# Reading a minibinder's interface with an oxidoreductase

The target, an NAD(P)H-dependent oxidoreductase from a Verrucomicrobiota bacterium, or possibly one domain of it: MCYFHAISGSPSTLSRNSFLLQWLEQRLAPYDIGLRSTHAIELQPFKSGASDRLTDLINTVRDAQAILLITPVPSEDWAGCMKTLLQFLPAGALQYRPLLLIGTGGNIDELPNLERSLDRELTRLNGRLALSSIHIGPKNWVFSTSRSPWLTAGTELRLHRALNQLHSLALEPVTVS

The starting design, a 63-residue minibinder: LHHLSPAELERIAEELRPMLTPSEQRELEEFIEGVRERSGRPEFSQEDWIQIVLYAQMLIQYR

In silico complex, binder last:
Amino acid sequence: MCYFHAISGSPSTLSRNSFLLQWLEQRLAPYDIGLRSTHAIELQPFKSGASDRLTDLINTVRDAQAILLITPVPSEDWAGCMKTLLQFLPAGALQYRPLLLIGTGGNIDELPNLERSLDRELTRLNGRLALSSIHIGPKNWVFSTSRSPWLTAGTELRLHRALNQLHSLALEPVTVS
Amino acid sequence: LHHLSPAELERIAEELRPMLTPSEQRELEEFIEGVRERSGRPEFSQEDWIQIVLYAQMLIQYR
């Protein structure tokens, strides 16, 4: 089965993160592409079952068509769960897969800082940010009492376009010389 | 929250604000600005204030 793999770097499970992952899964379903997800907070070295979850992550990432990195932008409360998880992956673990980075919360001006904070680890992992990173912050959400929170129409359009590009890149054949 | 007036909802939001960290207060201000930009009205409706209260409650609950 074809699937993308999302790695969430949130220090907790936020309702926004759950709705974002659900939204992504629903958008990939028409292409017969599944979404598998890993929460970096569950793989911290001292948590029960973390070794098994890390092994599972390595195996599922190997067979994924593309990788989504979804993590908070840096702030004074920033925990760095994504960076820590990436440090435990073996060198080259992300090779050949297109990557999309989605920075969450905070301010869009922090997105370049997020990219820089991951640069060393992505280089070691042979991970390539194949598309411009996307920011999903407070202004991108709509709340109501009658349903789960949802993304603004402009945000949905940007994400939809990015997923289409990511899918197209995932289908590109490896060039043999 | 549907039975509350905009003024009542505004008071609730102001009661929630000091419960937030400085970082969370900045996030709430960004959310409020987003609501204002989409609304285009000089004053927030009941529905706008409901959103703001819900967002503030989420910040407290989930951090």

The site is made largely of target loops. The binder's second helix runs past the target's charged residues R16, E76, D77 and K139, while its third helix lies against the target's R16, P138 and F143 through T145. The binder's two ends reach target residues T145 and L14.

All structures and binding effects here are model predictions, and experiments might show something different. Each mutant carries one replacement in the binder and is compared with the baseline, the best design up to that point.

## The helices facing the target's F143 and R16

Does Y55F hurt binding? No, it is predicted to help. On the third helix, Y55 hydrogen-bonds to the target's R16 and rests against R16, P138 and F143. Phenylalanine gives up the hydrogen bond but keeps that packing, and the binder's L1 slips off the target's T145. The hydroxyl seems dispensable, perhaps because a plain ring better suits these partly nonpolar surroundings. Y55F joins the baseline.

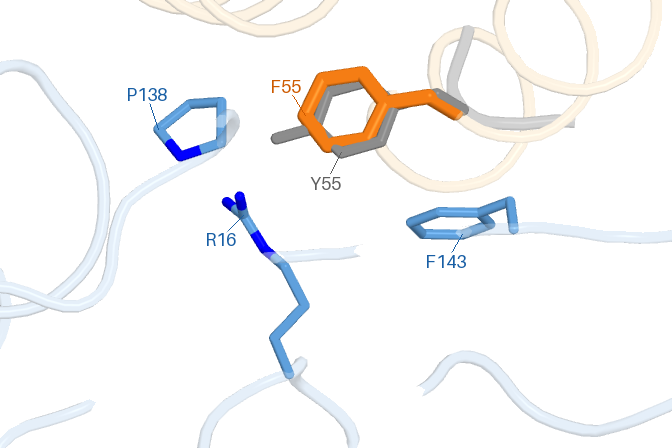
Y55F beside the target's R16, P138 and F143, with the old side chain in gray, the new one in orange and target residues in blue. Only one of the repeated predictions is pictured each time, with dashes for its possible hydrogen bonds; the description keeps to bonds found in a majority of the models.

Next door, does L54F tend to improve or spoil binding? The prediction is that it spoils it badly. L54 lies along the target's F143, S144 and T145, and with phenylalanine there, no reliable bound arrangement emerges. That leaves no new contacts to inspect, though a broad, rigid ring may fit poorly against this loop. L54 stays.

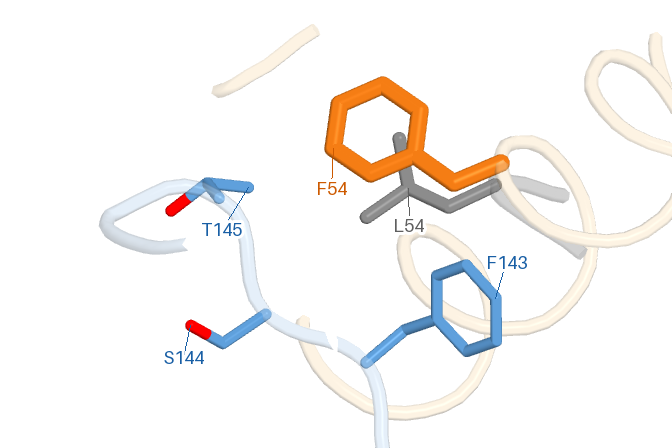
L54F with target residues F143, S144 and T145.

How would you describe the impact of E27Y? Strongly negative, most likely. From the second helix, E27 forms a salt bridge with the target's R16, hydrogen-bonds to the backbone of G106, and touches G105, G106 and P138. The tyrosine mutant cannot be placed on the target with confidence. Losing the charge and adding bulk could both contribute, and the baseline keeps E27.

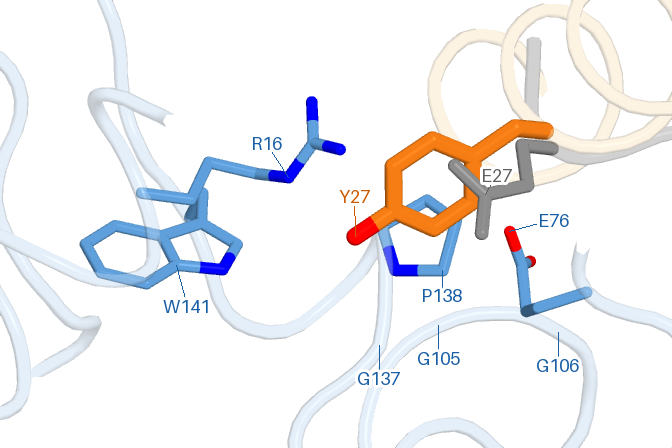
E27Y among target residues including R16, G105, G106 and P138.

## The two ends of the binder

What's the binding verdict on Y62I? Indifferent, with no real change predicted. Y62, in the binder's C-terminal loop, leans on the target's L14, and isoleucine does the same. Either side chain appears to offer enough nonpolar surface for this contact. The baseline retains tyrosine.

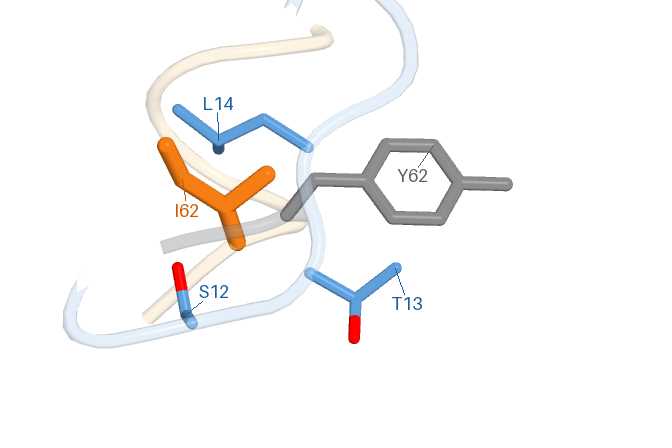
Y62I near the target's S12, T13 and L14.

At the other end, does H2N hurt binding? No, the model expects it to help. H2, in the N-terminal loop, hydrogen-bonds to the target's T145. Asparagine preserves that bond and also settles against the threonine. A compact amide can both donate and accept hydrogen bonds, and it may nestle closer than the histidine ring. H2N is carried forward alongside Y55F.

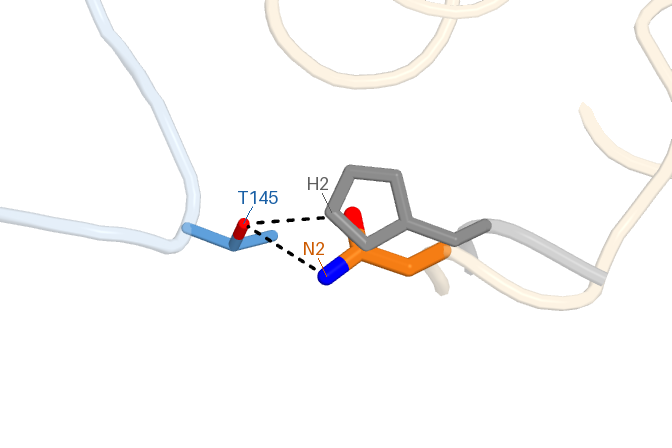
H2N next to the target's T145.

## The polar face of the second helix

Would you expect E27D to improve or spoil binding? In the model, it seems to do neither. Aspartate is one carbon shorter, yet it keeps the salt bridge to the target's R16, the hydrogen bond to the G106 backbone and the contact with P138. Packing against G105 and G106 goes, as does a hydrogen bond from the binder's T21 to the target's D77. Keeping the carboxylate apparently matters more than keeping its reach. E27 remains in the baseline.

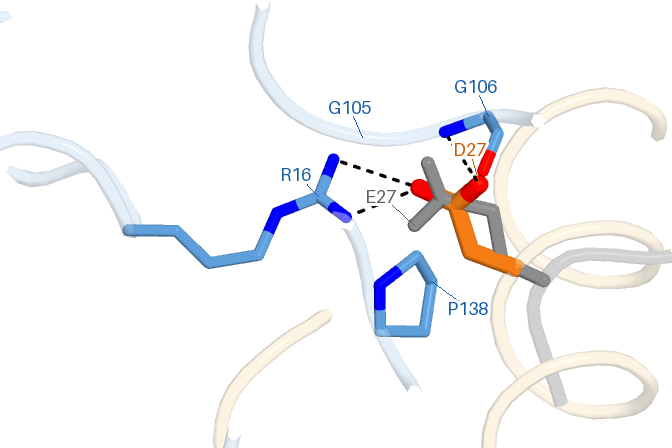
E27D with the target's R16, G105, G106 and P138.

How would you describe the impact of E27Q, which has glutamate's shape without its charge? Sharply negative, most likely. Glutamine hydrogen-bonds to the target's R16 and E76 and still touches P138, but the salt bridge and the bond to the G106 backbone disappear. The binder's T21 and S23 also release the target's D77, and its R26 loses a salt bridge to E76, while its F31 gains contact with W141.

Since size hardly changes, the result suggests that the carboxylate itself anchors this stretch of the binder. The replacement is dropped.

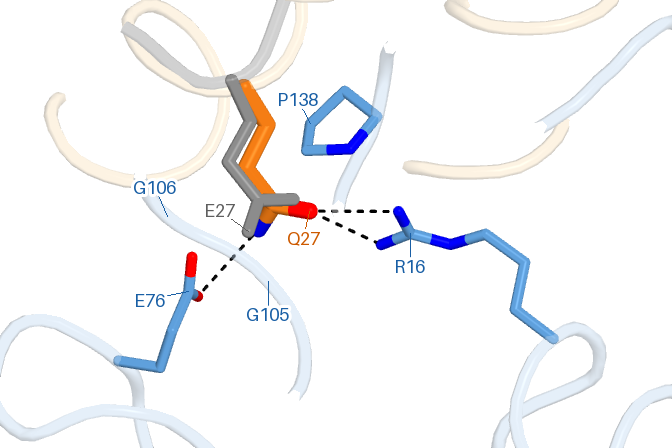
E27Q with target residues R16, E76, G105, G106 and P138.

What's the verdict on S23Y, a turn earlier in the helix? Predicted binding is about the same. Serine's hydrogen bond to the target's D77 gives way to tyrosine packing against S75. The binder's E30 gains contact with the target's N107, while T21 loses its bond to D77 and E27 its packing on G106. These changes may offset one another, and S23 is kept.

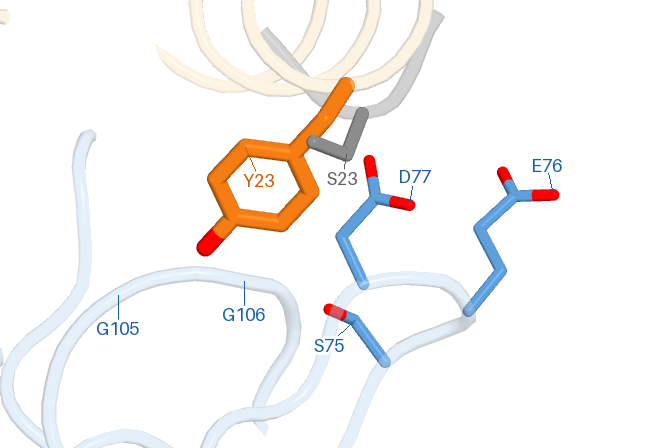
S23Y beside the target's S75, E76, D77, G105 and G106.

Does E33D hurt binding? No, computed binding is essentially unchanged. E33 rests against the target's K139, which the shorter aspartate only grazes, and the binder's S23 picks up contact with the target's E76. The binder's E30 and E37 supply the salt bridges to K139, which may explain why position 33 can afford to withdraw. The baseline stays as it is.

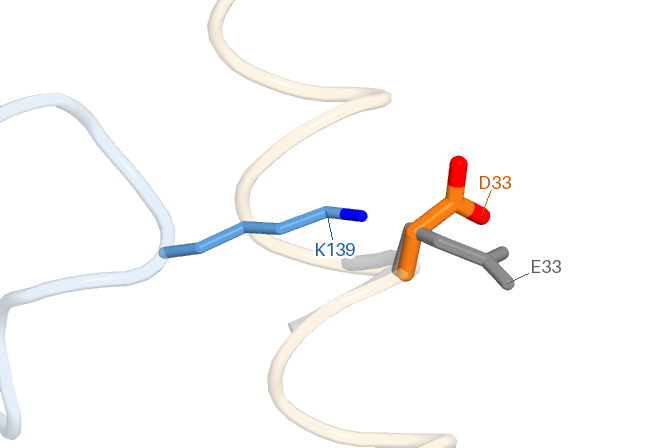
E33D and the target's K139.

## Along the target loop from W141 to T152

Is Q51G likely to improve or spoil binding? It is predicted to spoil it severely. Q51, on the third helix, both hydrogen-bonds to the backbone of the target's F143 and packs against that residue. Glycine has no side chain for either job and scarcely reaches F143. Farther off, the binder's T21 and S23 lose their bonds to the target's D77, and E27 its packing on G106.

Glycine also tends to destabilize helices, so the damage could come from lost contacts, a looser helix or both. Q51 is retained.

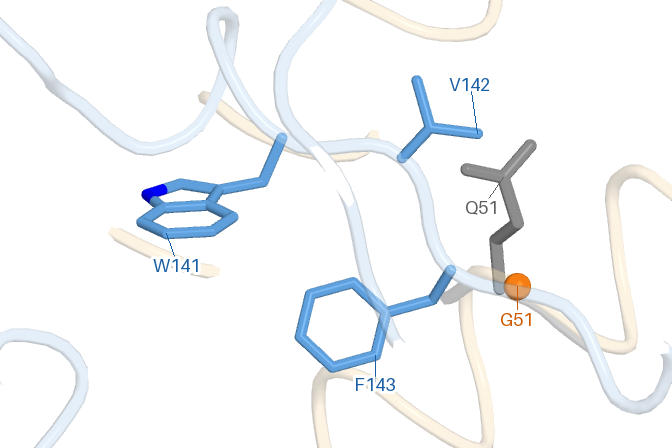
Q51G against target residues W141, V142 and F143.

How would you describe the impact of M58W? Positive, most likely. M58, farther along the third helix, touches the target's R16 and F143. Tryptophan keeps both and extends to F19, W141 and P149. The binder's L59 and Y62 now also meet the target's R16, Y62 through a backbone-to-backbone hydrogen bond as well as packing. In exchange, F55 leaves R16 and the binder's R38 eases off the target's T152.

The broad indole ring seems to fill an aromatic-rich pocket that methionine only partly occupies. M58W joins Y55F and H2N in the baseline.

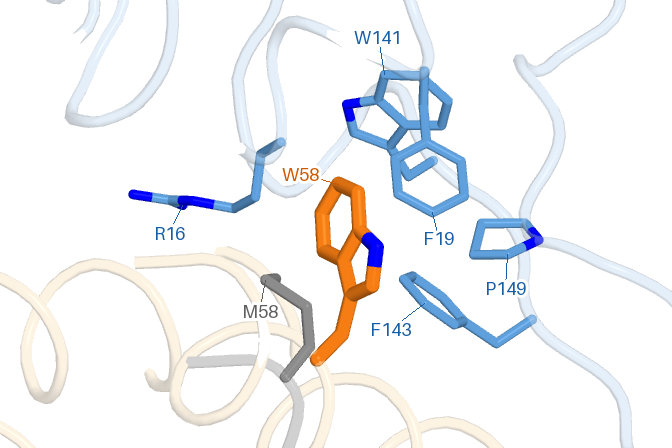
M58W among the target's R16, F19, W141, F143 and P149.

What's the binding verdict on R38K? Indifferent, according to the prediction. In the current baseline, R38 on the second helix only brushes the target's K139, W141 and T152, and lysine just skims K139 and T152. Exchanging positive side chains at such a marginal position plausibly costs little. The binder's Q51 also loses its hydrogen bond to the target's F143, suggesting that this bond alone is not essential. R38 stays.

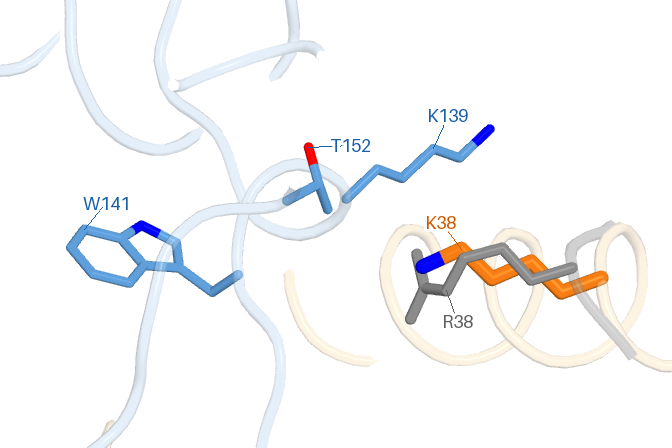
R38K near the target's K139, W141 and T152.

Does L54M hurt binding? No, it leaves modelled binding much as it is. Methionine covers the same target residues as leucine: F143, S144 and T145. Set beside L54F, this suggests that the position accepts an aliphatic chain that can adapt to the loop more readily than a rigid ring. Leucine remains in place.

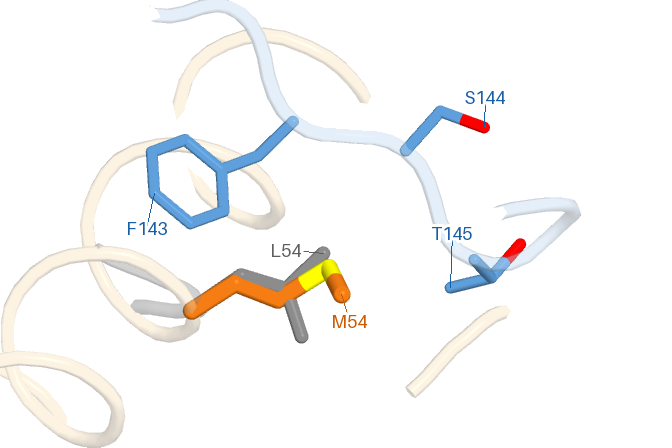
L54M along the target's F143, S144 and T145.

## Around the target's P138 and K139

Does F55R tend to improve or spoil binding? It spoils it greatly in the prediction. F55 sits against the target's P138 and F143, whereas the arginine mutant yields no dependable bound structure. A charged group is probably unwelcome on that nonpolar patch, particularly with the target's positive R16 and K139 in the vicinity. The baseline keeps F55.

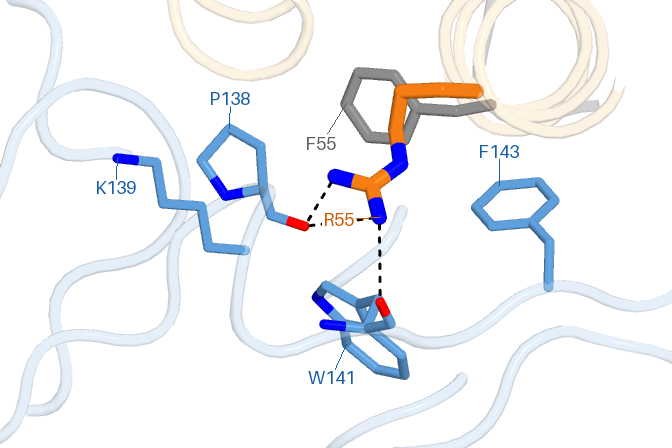
F55R with target residues P138, K139, W141 and F143.

How would you describe the impact of E27R? Very negative, most likely. The glutamate that pairs with the target's R16 and bonds to the G106 backbone becomes a longer, positive residue, and the model finds no convincing way to seat the binder. Repulsion from R16 is a reasonable inference, consistent with the poor results for uncharged tyrosine and glutamine. E27 stays.

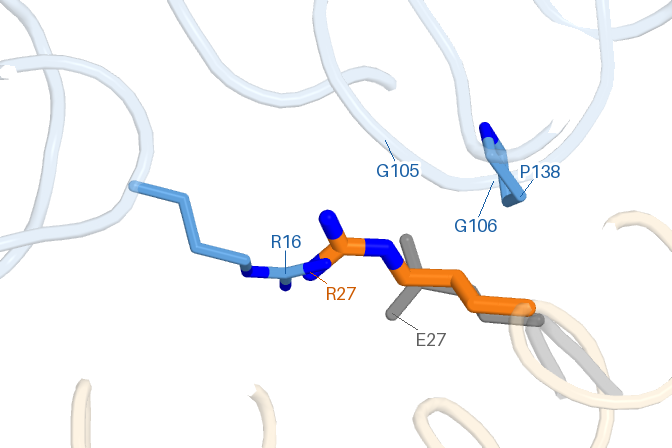
E27R laid onto the earlier design's pose, with the target's R16, G105, G106 and P138.

What's the binding verdict on F55L? Unfavorable, with much weaker binding predicted. Leucine still touches the target's P138 and F143, so the local contacts alone do not explain the drop. Elsewhere, the binder's N2 stops packing against the target's T145, S23 loses its bond to D77, and R26 its salt bridge to E76.

A flat aromatic face may seat the binder against proline and phenylalanine in a way that a smaller, branched chain cannot. That would fit tyrosine and phenylalanine both faring better here than leucine or arginine. F55 is kept.

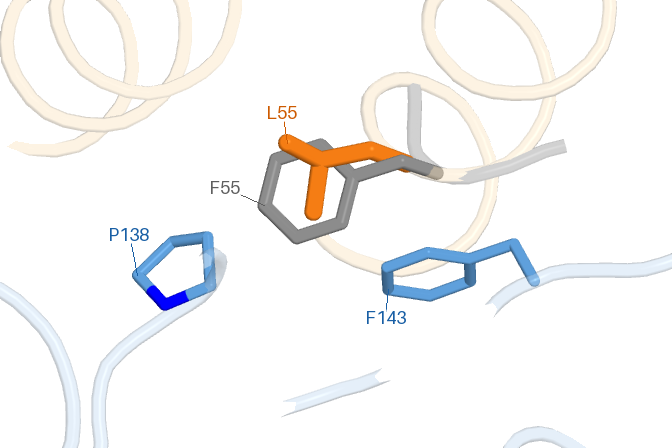
F55L against the target's P138 and F143.

Does G34E hurt binding? No, little change is expected. G34, on the second helix, hardly reaches the target's K139. Glutamate packs against it, but the binder's E30 and E37 lose their salt bridges to that lysine and E33 loses contact too. Meanwhile E30 meets the target's N107, and the binder's R38 bonds to the W141 backbone. Another acid seems merely to reshuffle the contacts around K139, and G34 stays.

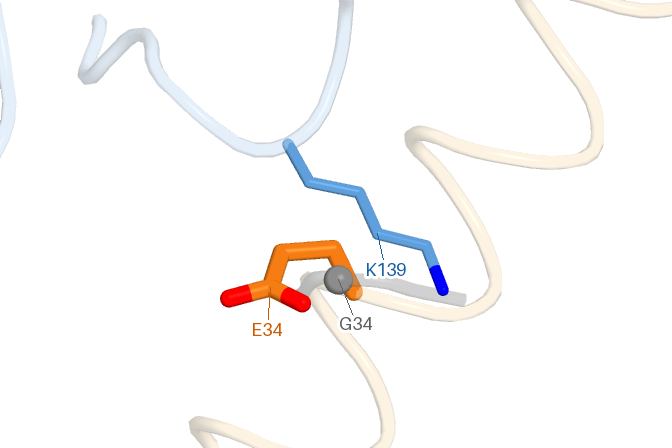
G34E beside the target's K139.

With N2 and W58 now in the baseline, does E27D improve or spoil binding? Again it is predicted to do neither. Aspartate holds on to the target's G106 backbone and P138, but this time loses the salt bridge to R16 along with the packing on G105 and G106. The binder's E24 pairs with R16 instead, and the L59 backbone hydrogen-bonds to it, while N2 loses its packing on the target's T145 and Q51 its bond to F143.

A neighboring acid may therefore cover for the shorter side chain. The baseline keeps E27.

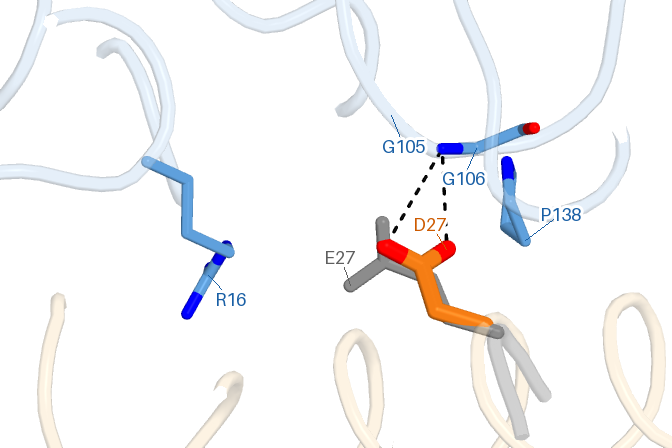
E27D with target residues R16, G105, G106 and P138.

## The whole interface

The best design combines H2N, Y55F and M58W. It is predicted to bind far better than the starting design, and its interface is modelled with confidence.

Its sequence: LNHLSPAELERIAEELRPMLTPSEQRELEEFIEGVRERSGRPEFSQEDWIQIVLFAQWLIQYR

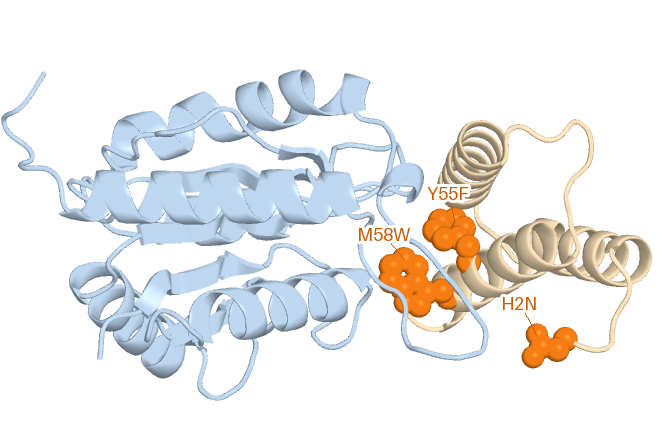
The final complex, with the target in pale blue, the binder in pale orange and the side chains that differ from the start as orange spheres.

For this target, the predictions favor an aromatic core on the binder's third helix. Position 55 does best with phenylalanine against the target's P138 and F143, and position 58 with tryptophan reaching R16, F19, W141, F143 and P149. Beside them, leucine or methionine at 54 follows the target's F143–T145 loop, and glutamine at 51 rests against F143.

On the second helix, the predictions favor an acid at 27, either glutamate or aspartate, near the target's R16 and the backbone of G106. At the N-terminus, they prefer asparagine to histidine at position 2, against the target's T145. Binder positions 23, 33, 34, 38 and 62 look more forgiving, although each is probed with only one replacement.

The predictions argue against a neutral or positive residue at 27, glycine at 51, phenylalanine at 54, and leucine or arginine at 55. At that last position, being nonpolar appears insufficient, and the design does best with an aromatic ring facing the target's P138 and F143.